Scientist: A phenylalanine sits among the helices of this site, on a SKP1 component POZ domain-containing protein from Drosophila. How does our 93-residue minibinder meet it?

The target sequence is: MSQPSQALQIRTSDGIVFDVCLEVAQQMGLTHSWLQSERGDLKCSDGPDDDANVMPLNRVRSDIFKLVLDWCQAVQTVDTPLEHKEMLQHQRSLFQRILTESNATDSTIFELIIAADYLNIDGLLQAGTQHVADVINGCDSVEAIRERFHIMYEGEIDE

The starting binder is: DDDILEILEEAIEQFEGNDKLAEVLRIFVRRFLKKNKDKNEEVVKRIEDILEELEEAKTADEDDNDDSIEGFIVLFAEFLDEFEELVEEEEEQ

Folding the sequences together gives this model.
Amino acid sequence: MSQPSQALQIRTSDGIVFDVCLEVAQQMGLTHSWLQSERGDLKCSDGPDDDANVMPLNRVRSDIFKLVLDWCQAVQTVDTPLEHKEMLQHQRSLFQRILTESNATDSTIFELIIAADYLNIDGLLQAGTQHVADVINGCDSVEAIRERFHIMYEGEIDE
Amino acid sequence: DDDILEILEEAIEQFEGNDKLAEVLRIFVRRFLKKNKDKNEEVVKRIEDILEELEEAKTADEDDNDDSIEGFIVLFAEFLDEFEELVEEEEEQ
């Protein structure tokens, strides 16, 4: 039926192992480099949890990595060639959809952006940074920004 | 170039109460400066102007006045617009 696609096993910081198909892995600069320089024999990991062939992802938690994979899979579904500017707008819309469907908190959004930078996923990074800018621009005062992102003055104590 | 990054990181320390946000902002700046380093003197100069305005607003408003953060928001939004253009150029290569 479908040919078995090659997959990379990736272990997140909380120990969860994901099977990531090569088409998705190639969108992440970090995993692409891993496959080209650290690649052993993908077939020698047909057993579970072989650390020698599992790419460690020590800086990304599994719930964040799942969102990264959702992004990578959704980006692959572009049916027609888009001009660069239209692609950026599509990516922004995709990012918003992922946040809404996952009910992402600000902390999750920040971690997603940090993960995109670490994994070297430029489209996700661009969409995430635009989202933070939009949130900041939506605040009508500095006090609103501090409350929105829980920024406390030194020595300030909530009672 | 490297001096600009240090100045911006010092300005970003105002968000120290939210470490993840501060890290996100540092990521934005580092990528933006890296892409503009040798290719677009006007963009680098504009970034320098933005950073200088942030530092002046910060030092001028030391009490309860948070105009420095409001100025940072405006300049940061302009900074991200330039970041979008840099991503566009990278994809064309």

Colleague: That is target Phe110, and binder Lys20, Leu21 and Val24 gather against it from helix 1. Binder helix 3 runs along target Ala133, Ile136, Val142 and Ile145. All structures and binding effects here are computed, and none has been measured.

Scientist: What happens with Phe83Tyr, in binder helix 3?

Colleague: It is predicted to be tolerated, ranking about the same. Phe83 rests against target Gln126, whereas the tyrosine finds no stable partner and the binder shifts. That contact seems dispensable. The starting sequence remains the working design.

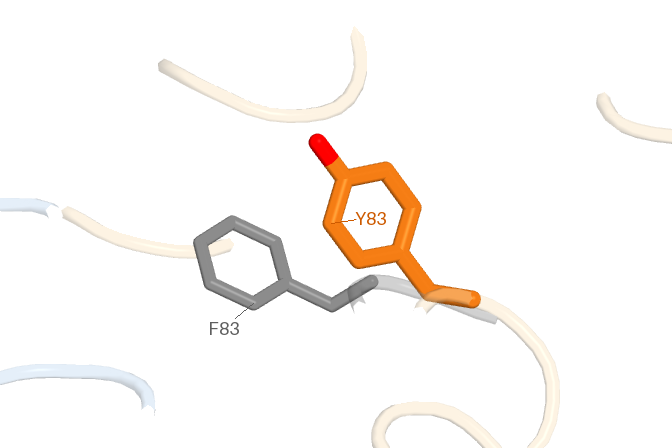
Phe83Tyr, with the old binder overlaid on the new pose; close-ups show old side chains in gray, new ones in orange and target residues in blue, though none is near enough here. Here and below, any dashes link polar atoms that lie close in one sampled model; a bond that most other predictions lack is treated as absent in the text.

Scientist: How about Leu21Ile in helix 1, with Ile69Ala, Ile73Glu and Glu88Val in helix 3?

Colleague: The variant ranks lower and is dropped. Originally, binder Leu21 meets target Phe110 and Phe149, Ile69 meets target Val142, Ile73 meets target Ile136 and Ile145, and Glu88 meets target His84. The variant cannot be placed reliably, so its contacts are unknown. Putting a charge beside the target's isoleucines is plausibly costly, but no single change can be blamed.

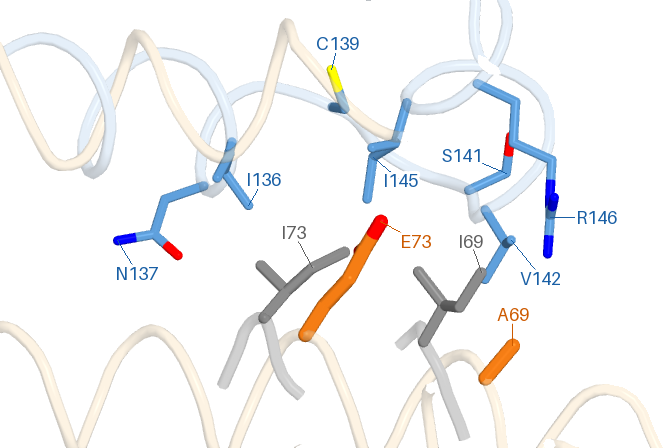
Ile73Glu and Ile69Ala overlaid on the earlier pose, near target Ile136, Val142 and Ile145.

Scientist: And Leu21Arg alone?

Colleague: Predicted affinity falls, so leucine stays. Again the binding arrangement is uncertain. Leucine lies against target Phe110 and Phe149, and that oily patch probably accommodates a long, charged arginine poorly.

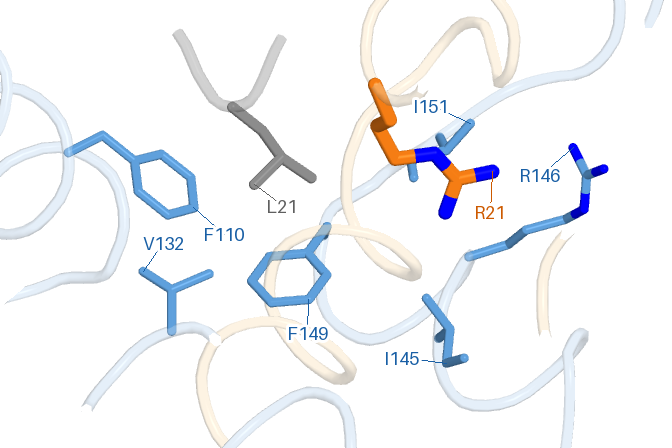
Leu21Arg overlaid on the earlier pose, near target Phe110, Val132, Ile145 and Phe149.

Scientist: What does Phe15Thr do in helix 1?

Colleague: Predicted affinity rises sharply, and this becomes the working design. Phe15 leans on target Ile151, while the smaller threonine has no lasting target contact. The binder settles differently: its Gln14 gains a hydrogen bond to the backbone of target His150, its Lys20 reaches target Ile114, and its Val24 reaches target Val132. Binder Asn18 loses its hydrogen bond to the backbone of target Phe149. I infer that the bulky ring was preventing a better overall fit.

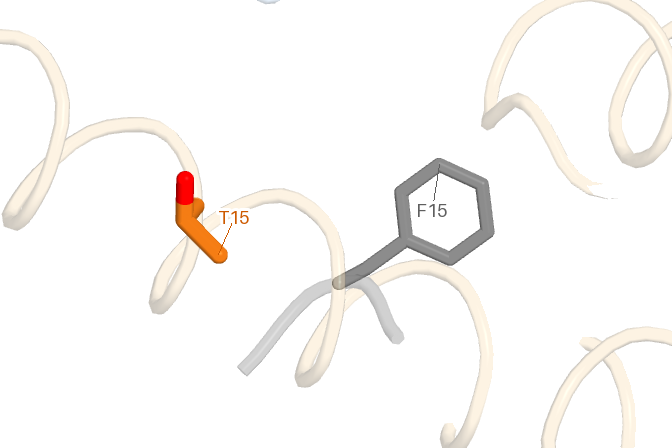
Phe15Thr, with the old binder overlaid on the new pose and no target residue near enough to draw.

Scientist: Suppose we combine Gly17Gln, Asp66Gly, Val87Glu and Glu90Leu?

Colleague: That ranks higher, and all four changes carry forward. In helix 1, Gly17 only grazes target Phe110, whereas glutamine has a side chain to lay against the ring. Binder positions 66, in a loop, and 87, in helix 3, have no persistent target contact before or after, and position 90 loses a faint touch with target His84 and Leu88. Better coverage of Phe110 is a reasonable explanation, though nothing isolates it.

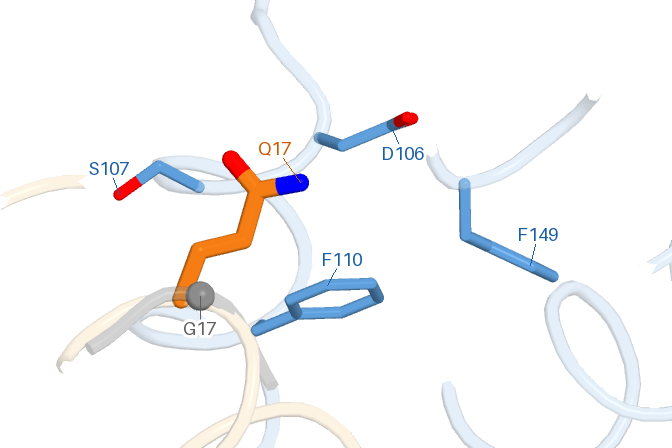
Gly17Gln with target Asp106, Ser107, Phe110 and Phe149.

Scientist: What about Ile69Tyr, Glu70Tyr, Phe76Leu and Glu84Pro, all in helix 3?

Colleague: Together they are predicted to be very damaging, and none is kept. Ile69 sits against target Ile151, which Tyr69 scarcely reaches. Tyr70 still touches target Tyr153, but lacks the glutamate's hydrogen bond to it and salt bridge to target Arg146. Leu76 preserves contact with target Ile136. Position 84 is off the interface either way, although proline can disrupt a helix. These possible costs can't be separated, and new contacts from binder Gln14 and Leu21 to target Met152 and Ile151 apparently don't offset them.

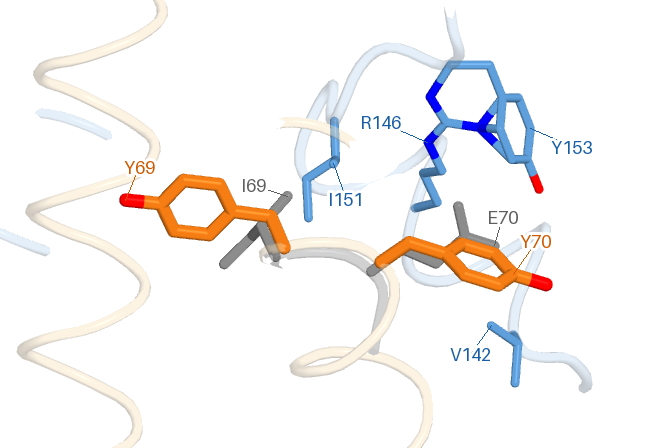
Glu70Tyr and Ile69Tyr with target Val142, Arg146, Ile151 and Tyr153.

Scientist: How does Phe28Glu fare, in helix 1?

Colleague: It ranks far lower, so phenylalanine remains. The ring spreads across target Thr129, Gln130 and Ala133, while glutamate holds only Thr129. Binder Lys35 also loses its hydrogen bond to target Gln126. This stretch of target helix appears to suit a broad nonpolar side chain better than a carboxylate, which is costly to shield from water.

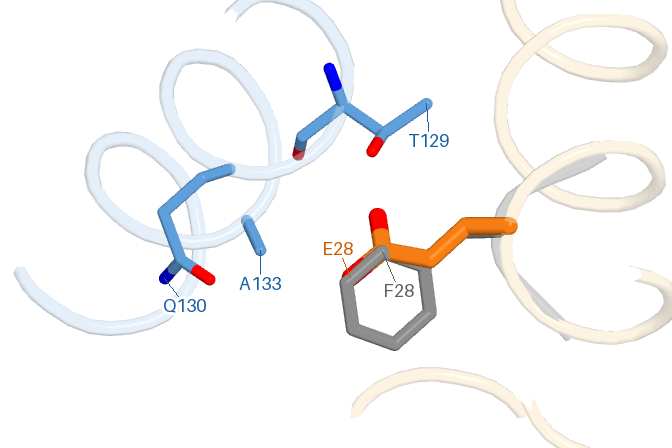
Phe28Glu with target Thr129, Gln130 and Ala133.

Scientist: And Leu80Trp, in helix 3?

Colleague: It is predicted to weaken binding and is set aside. Leucine touches target Ile136; tryptophan instead lies against target Ala133 and Asn137, hydrogen bonding to the latter. An extra hydrogen bond may not repay the lost hydrophobic contact or the difficulty of fitting a larger ring.

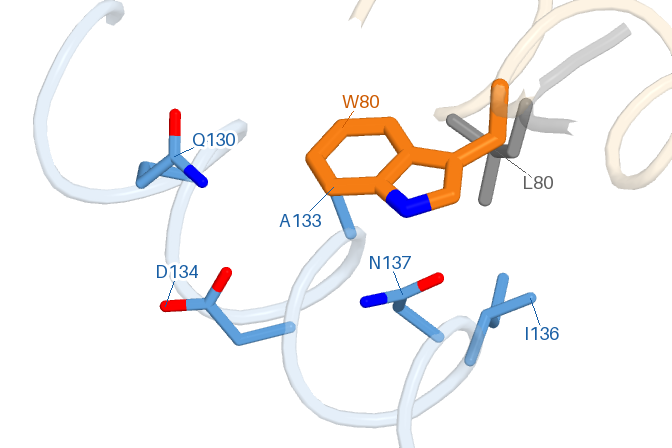
Leu80Trp with target Ala133, Ile136 and Asn137.

Scientist: What happens in helix 2 with Ile47Ala?

Colleague: Predicted affinity is lower, and isoleucine stays. Neither residue engages the target consistently, so the contacts don't explain this. Perhaps isoleucine helps the binder's own helices hold together.

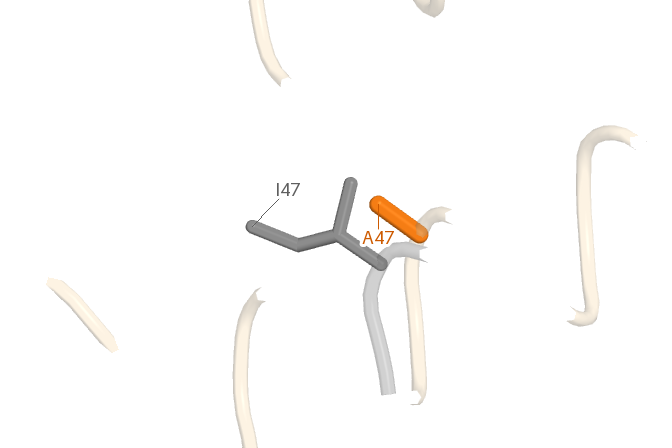
Ile47Ala, with no target residue close enough to show.

Scientist: Take Gln14Phe, Ile69Met, Glu70His and Phe76His together. What follows?

Colleague: Predicted affinity falls steeply, leaving the working design unchanged. Phe14 touches target His150, but its side chain cannot make the glutamine's backbone hydrogen bond. Met69 lets go of target Ile151, and His76 of target Ile136. His70 merely brushes target Arg146, losing the salt bridge and the bond to target Tyr153. Polar and nonpolar contacts disappear together, so their shares are unclear.

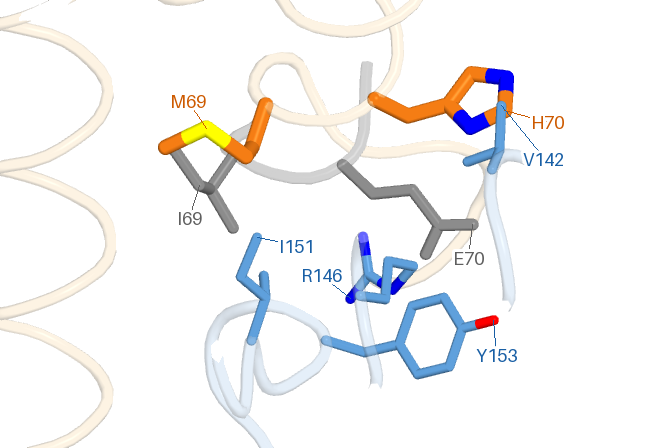
Glu70His and Ile69Met with target Val142, Arg146, Ile151 and Tyr153.

Scientist: What about Gln14Ile by itself?

Colleague: That is predicted to weaken binding greatly, so glutamine is retained. The hydrogen bond to the backbone of target His150 gives way to contact with target Met152, and binder Asn18 picks up target Ile151. Since this is a lone change, it suggests that the target loop values a hydrogen-bonding partner here more than added nonpolar surface.

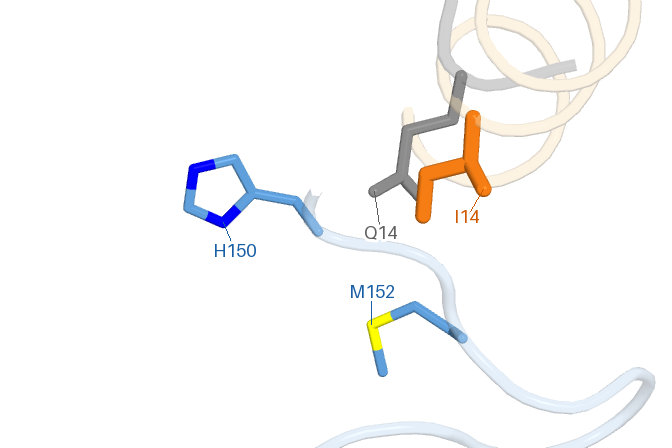
Gln14Ile with target His150 and Met152.

Scientist: And Phe83Met?

Colleague: It ranks lower and isn't adopted. In the current pose, neither side chain has a regular target partner, though binder Val74 loses contact with target Val142. With tyrosine tolerated earlier, an aromatic ring might help position helix 3, but the evidence is indirect.

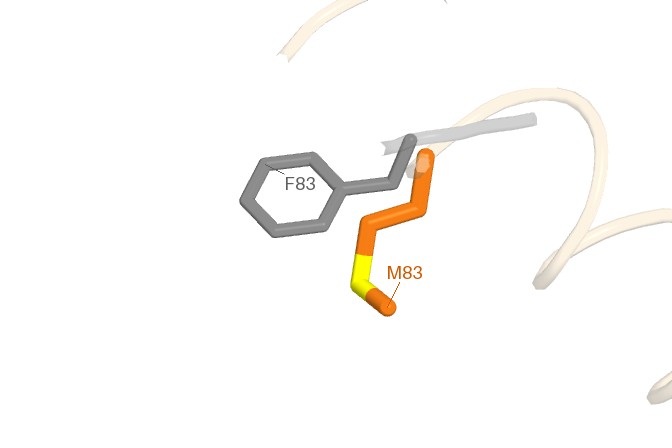
Phe83Met, with no target residue within drawing distance.

Scientist: How does Arg31Asp do, in helix 1?

Colleague: The change is predicted to be damaging, and arginine stays. Arg31 forms a salt bridge with target Asp122, lies along target Leu125 and Gln126, and hydrogen bonds to Gln126. Aspartate just skims Leu125, and is probably too short as well as unsuited in charge. Binder Arg30 gains a salt bridge to target Asp117, and binder Asn18 meets target Ile151, without making up the difference.

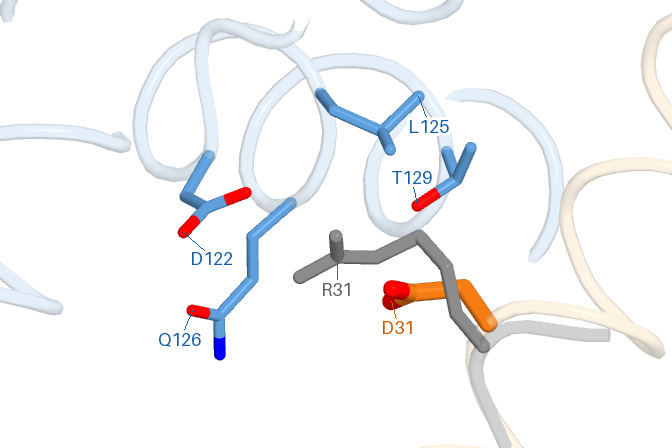
Arg31Asp with target Asp122, Leu125, Gln126 and Thr129.

Scientist: What about Glu70Leu, in helix 3?

Colleague: It is predicted to strengthen binding and joins the working design. Glutamate's salt bridge to target Arg146 and hydrogen bond to target Tyr153 go, but leucine nestles against target Val142, Ile145 and Arg146. Binder Ile73 gains target Ile136 as binder Leu80 releases it, and binder Val74 leaves target Val142. A branched aliphatic side chain seems to fit this largely hydrophobic patch. Tyrosine and histidine did not make those contacts, although both came with other changes.

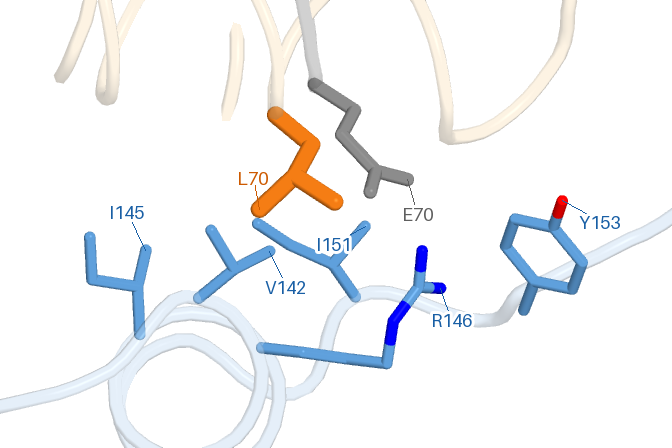
Glu70Leu with target Val142, Ile145, Arg146 and Tyr153.

Scientist: What comes of Gln14Glu, Lys20Asp, Arg31Leu and Thr59Gln?

Colleague: Predicted affinity is much lower, so the variant is discarded. In the working design, Gln14 now hydrogen bonds to the backbone of target Phe149; glutamate loses that bond and hardly reaches the adjoining loop. Lys20 hydrogen bonds to target Ser107 and pairs with target Glu111, whereas aspartate puts a negative charge beside that glutamate, though it still touches target Phe110 and Ile114. Leu31 keeps only target Leu125, and loop position 59 stays clear of the target. Binder Leu70 adds target Ile151, but the combined polar losses likely dominate.

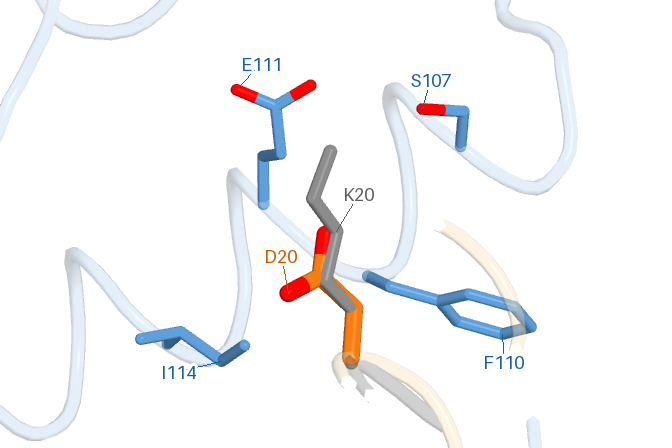
Lys20Asp with target Ser107, Phe110, Glu111 and Ile114.

Scientist: And Gln14Glu and Lys20Asp with Phe28Leu and Gly71Ala?

Colleague: This ranks far lower too and is not kept. Glu14 loses the backbone bond and approaches target Asp158, while Asp20 again faces target Glu111. Leu28 covers target Thr129 and Ala133, trading Gln130 for Val132, and position 71 remains outside the interface. Binder Leu70 and Val74 gain contacts, but binder Leu25, Ile69 and Phe76 lose target Ile136, Ile151 and Ala133, respectively. The acidic pair shared by both variants points toward charge repulsion, without isolating either change.

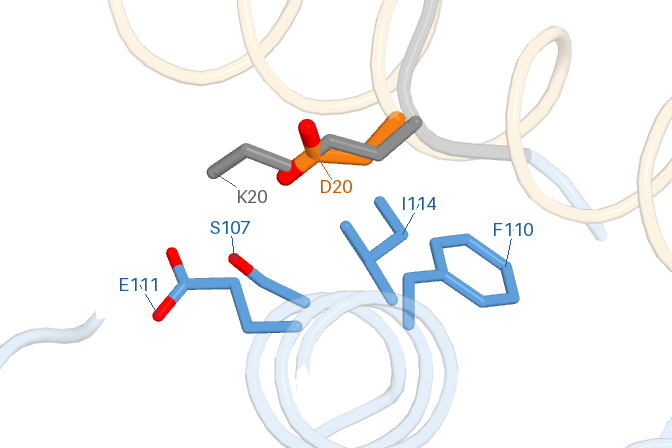
Lys20Asp in this variant, beside target Ser107, Phe110, Glu111 and Ile114.

Scientist: Which design is best overall?

Colleague: The one carrying Phe15Thr, Gly17Gln, Asp66Gly, Glu70Leu, Val87Glu and Glu90Leu. It ranks far higher than the start, with a confidently predicted interface.

Its sequence is: DDDILEILEEAIEQTEQNDKLAEVLRIFVRRFLKKNKDKNEEVVKRIEDILEELEEAKTADEDDNGDSILGFIVLFAEFLDEFEELEEELEEQ

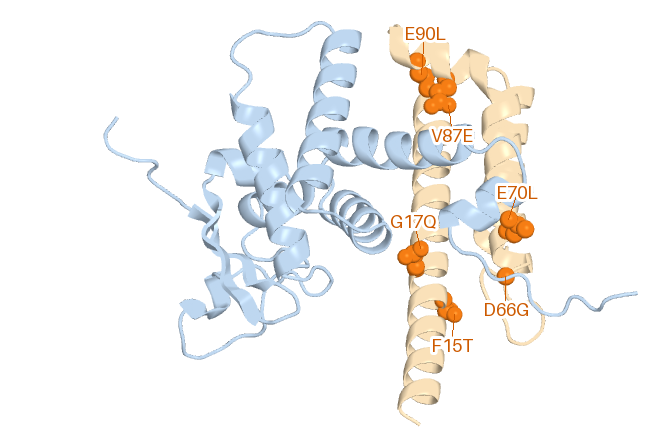
The final complex, with the target pale blue, the binder pale orange and side chains that differ from the start as orange spheres.

Scientist: So what does this target want from a binder?

Colleague: The predictions favor a hydrophobic face built from helices 1 and 3. Binder Leu21 and Val24, flanked by Gln17, cover target Phe110, and binder Phe28 spans target Thr129 to Ala133. Binder Ile69, Leu70, Ile73, Phe76 and Leu80 supply nonpolar side chains for target Ala133, Ile136, Val142, Ile145 and Ile151.

Around that face, they favor glutamine at binder position 14 to hydrogen bond with the target backbone, and long positive side chains at 20 and 31 for target Glu111 and Asp122. They also prefer threonine to phenylalanine at 15, isoleucine to alanine at 47, and an aromatic ring at 83. They disfavor charges within the hydrophobic face, acids opposite the target's acids, and a side chain as bulky as tryptophan at 80.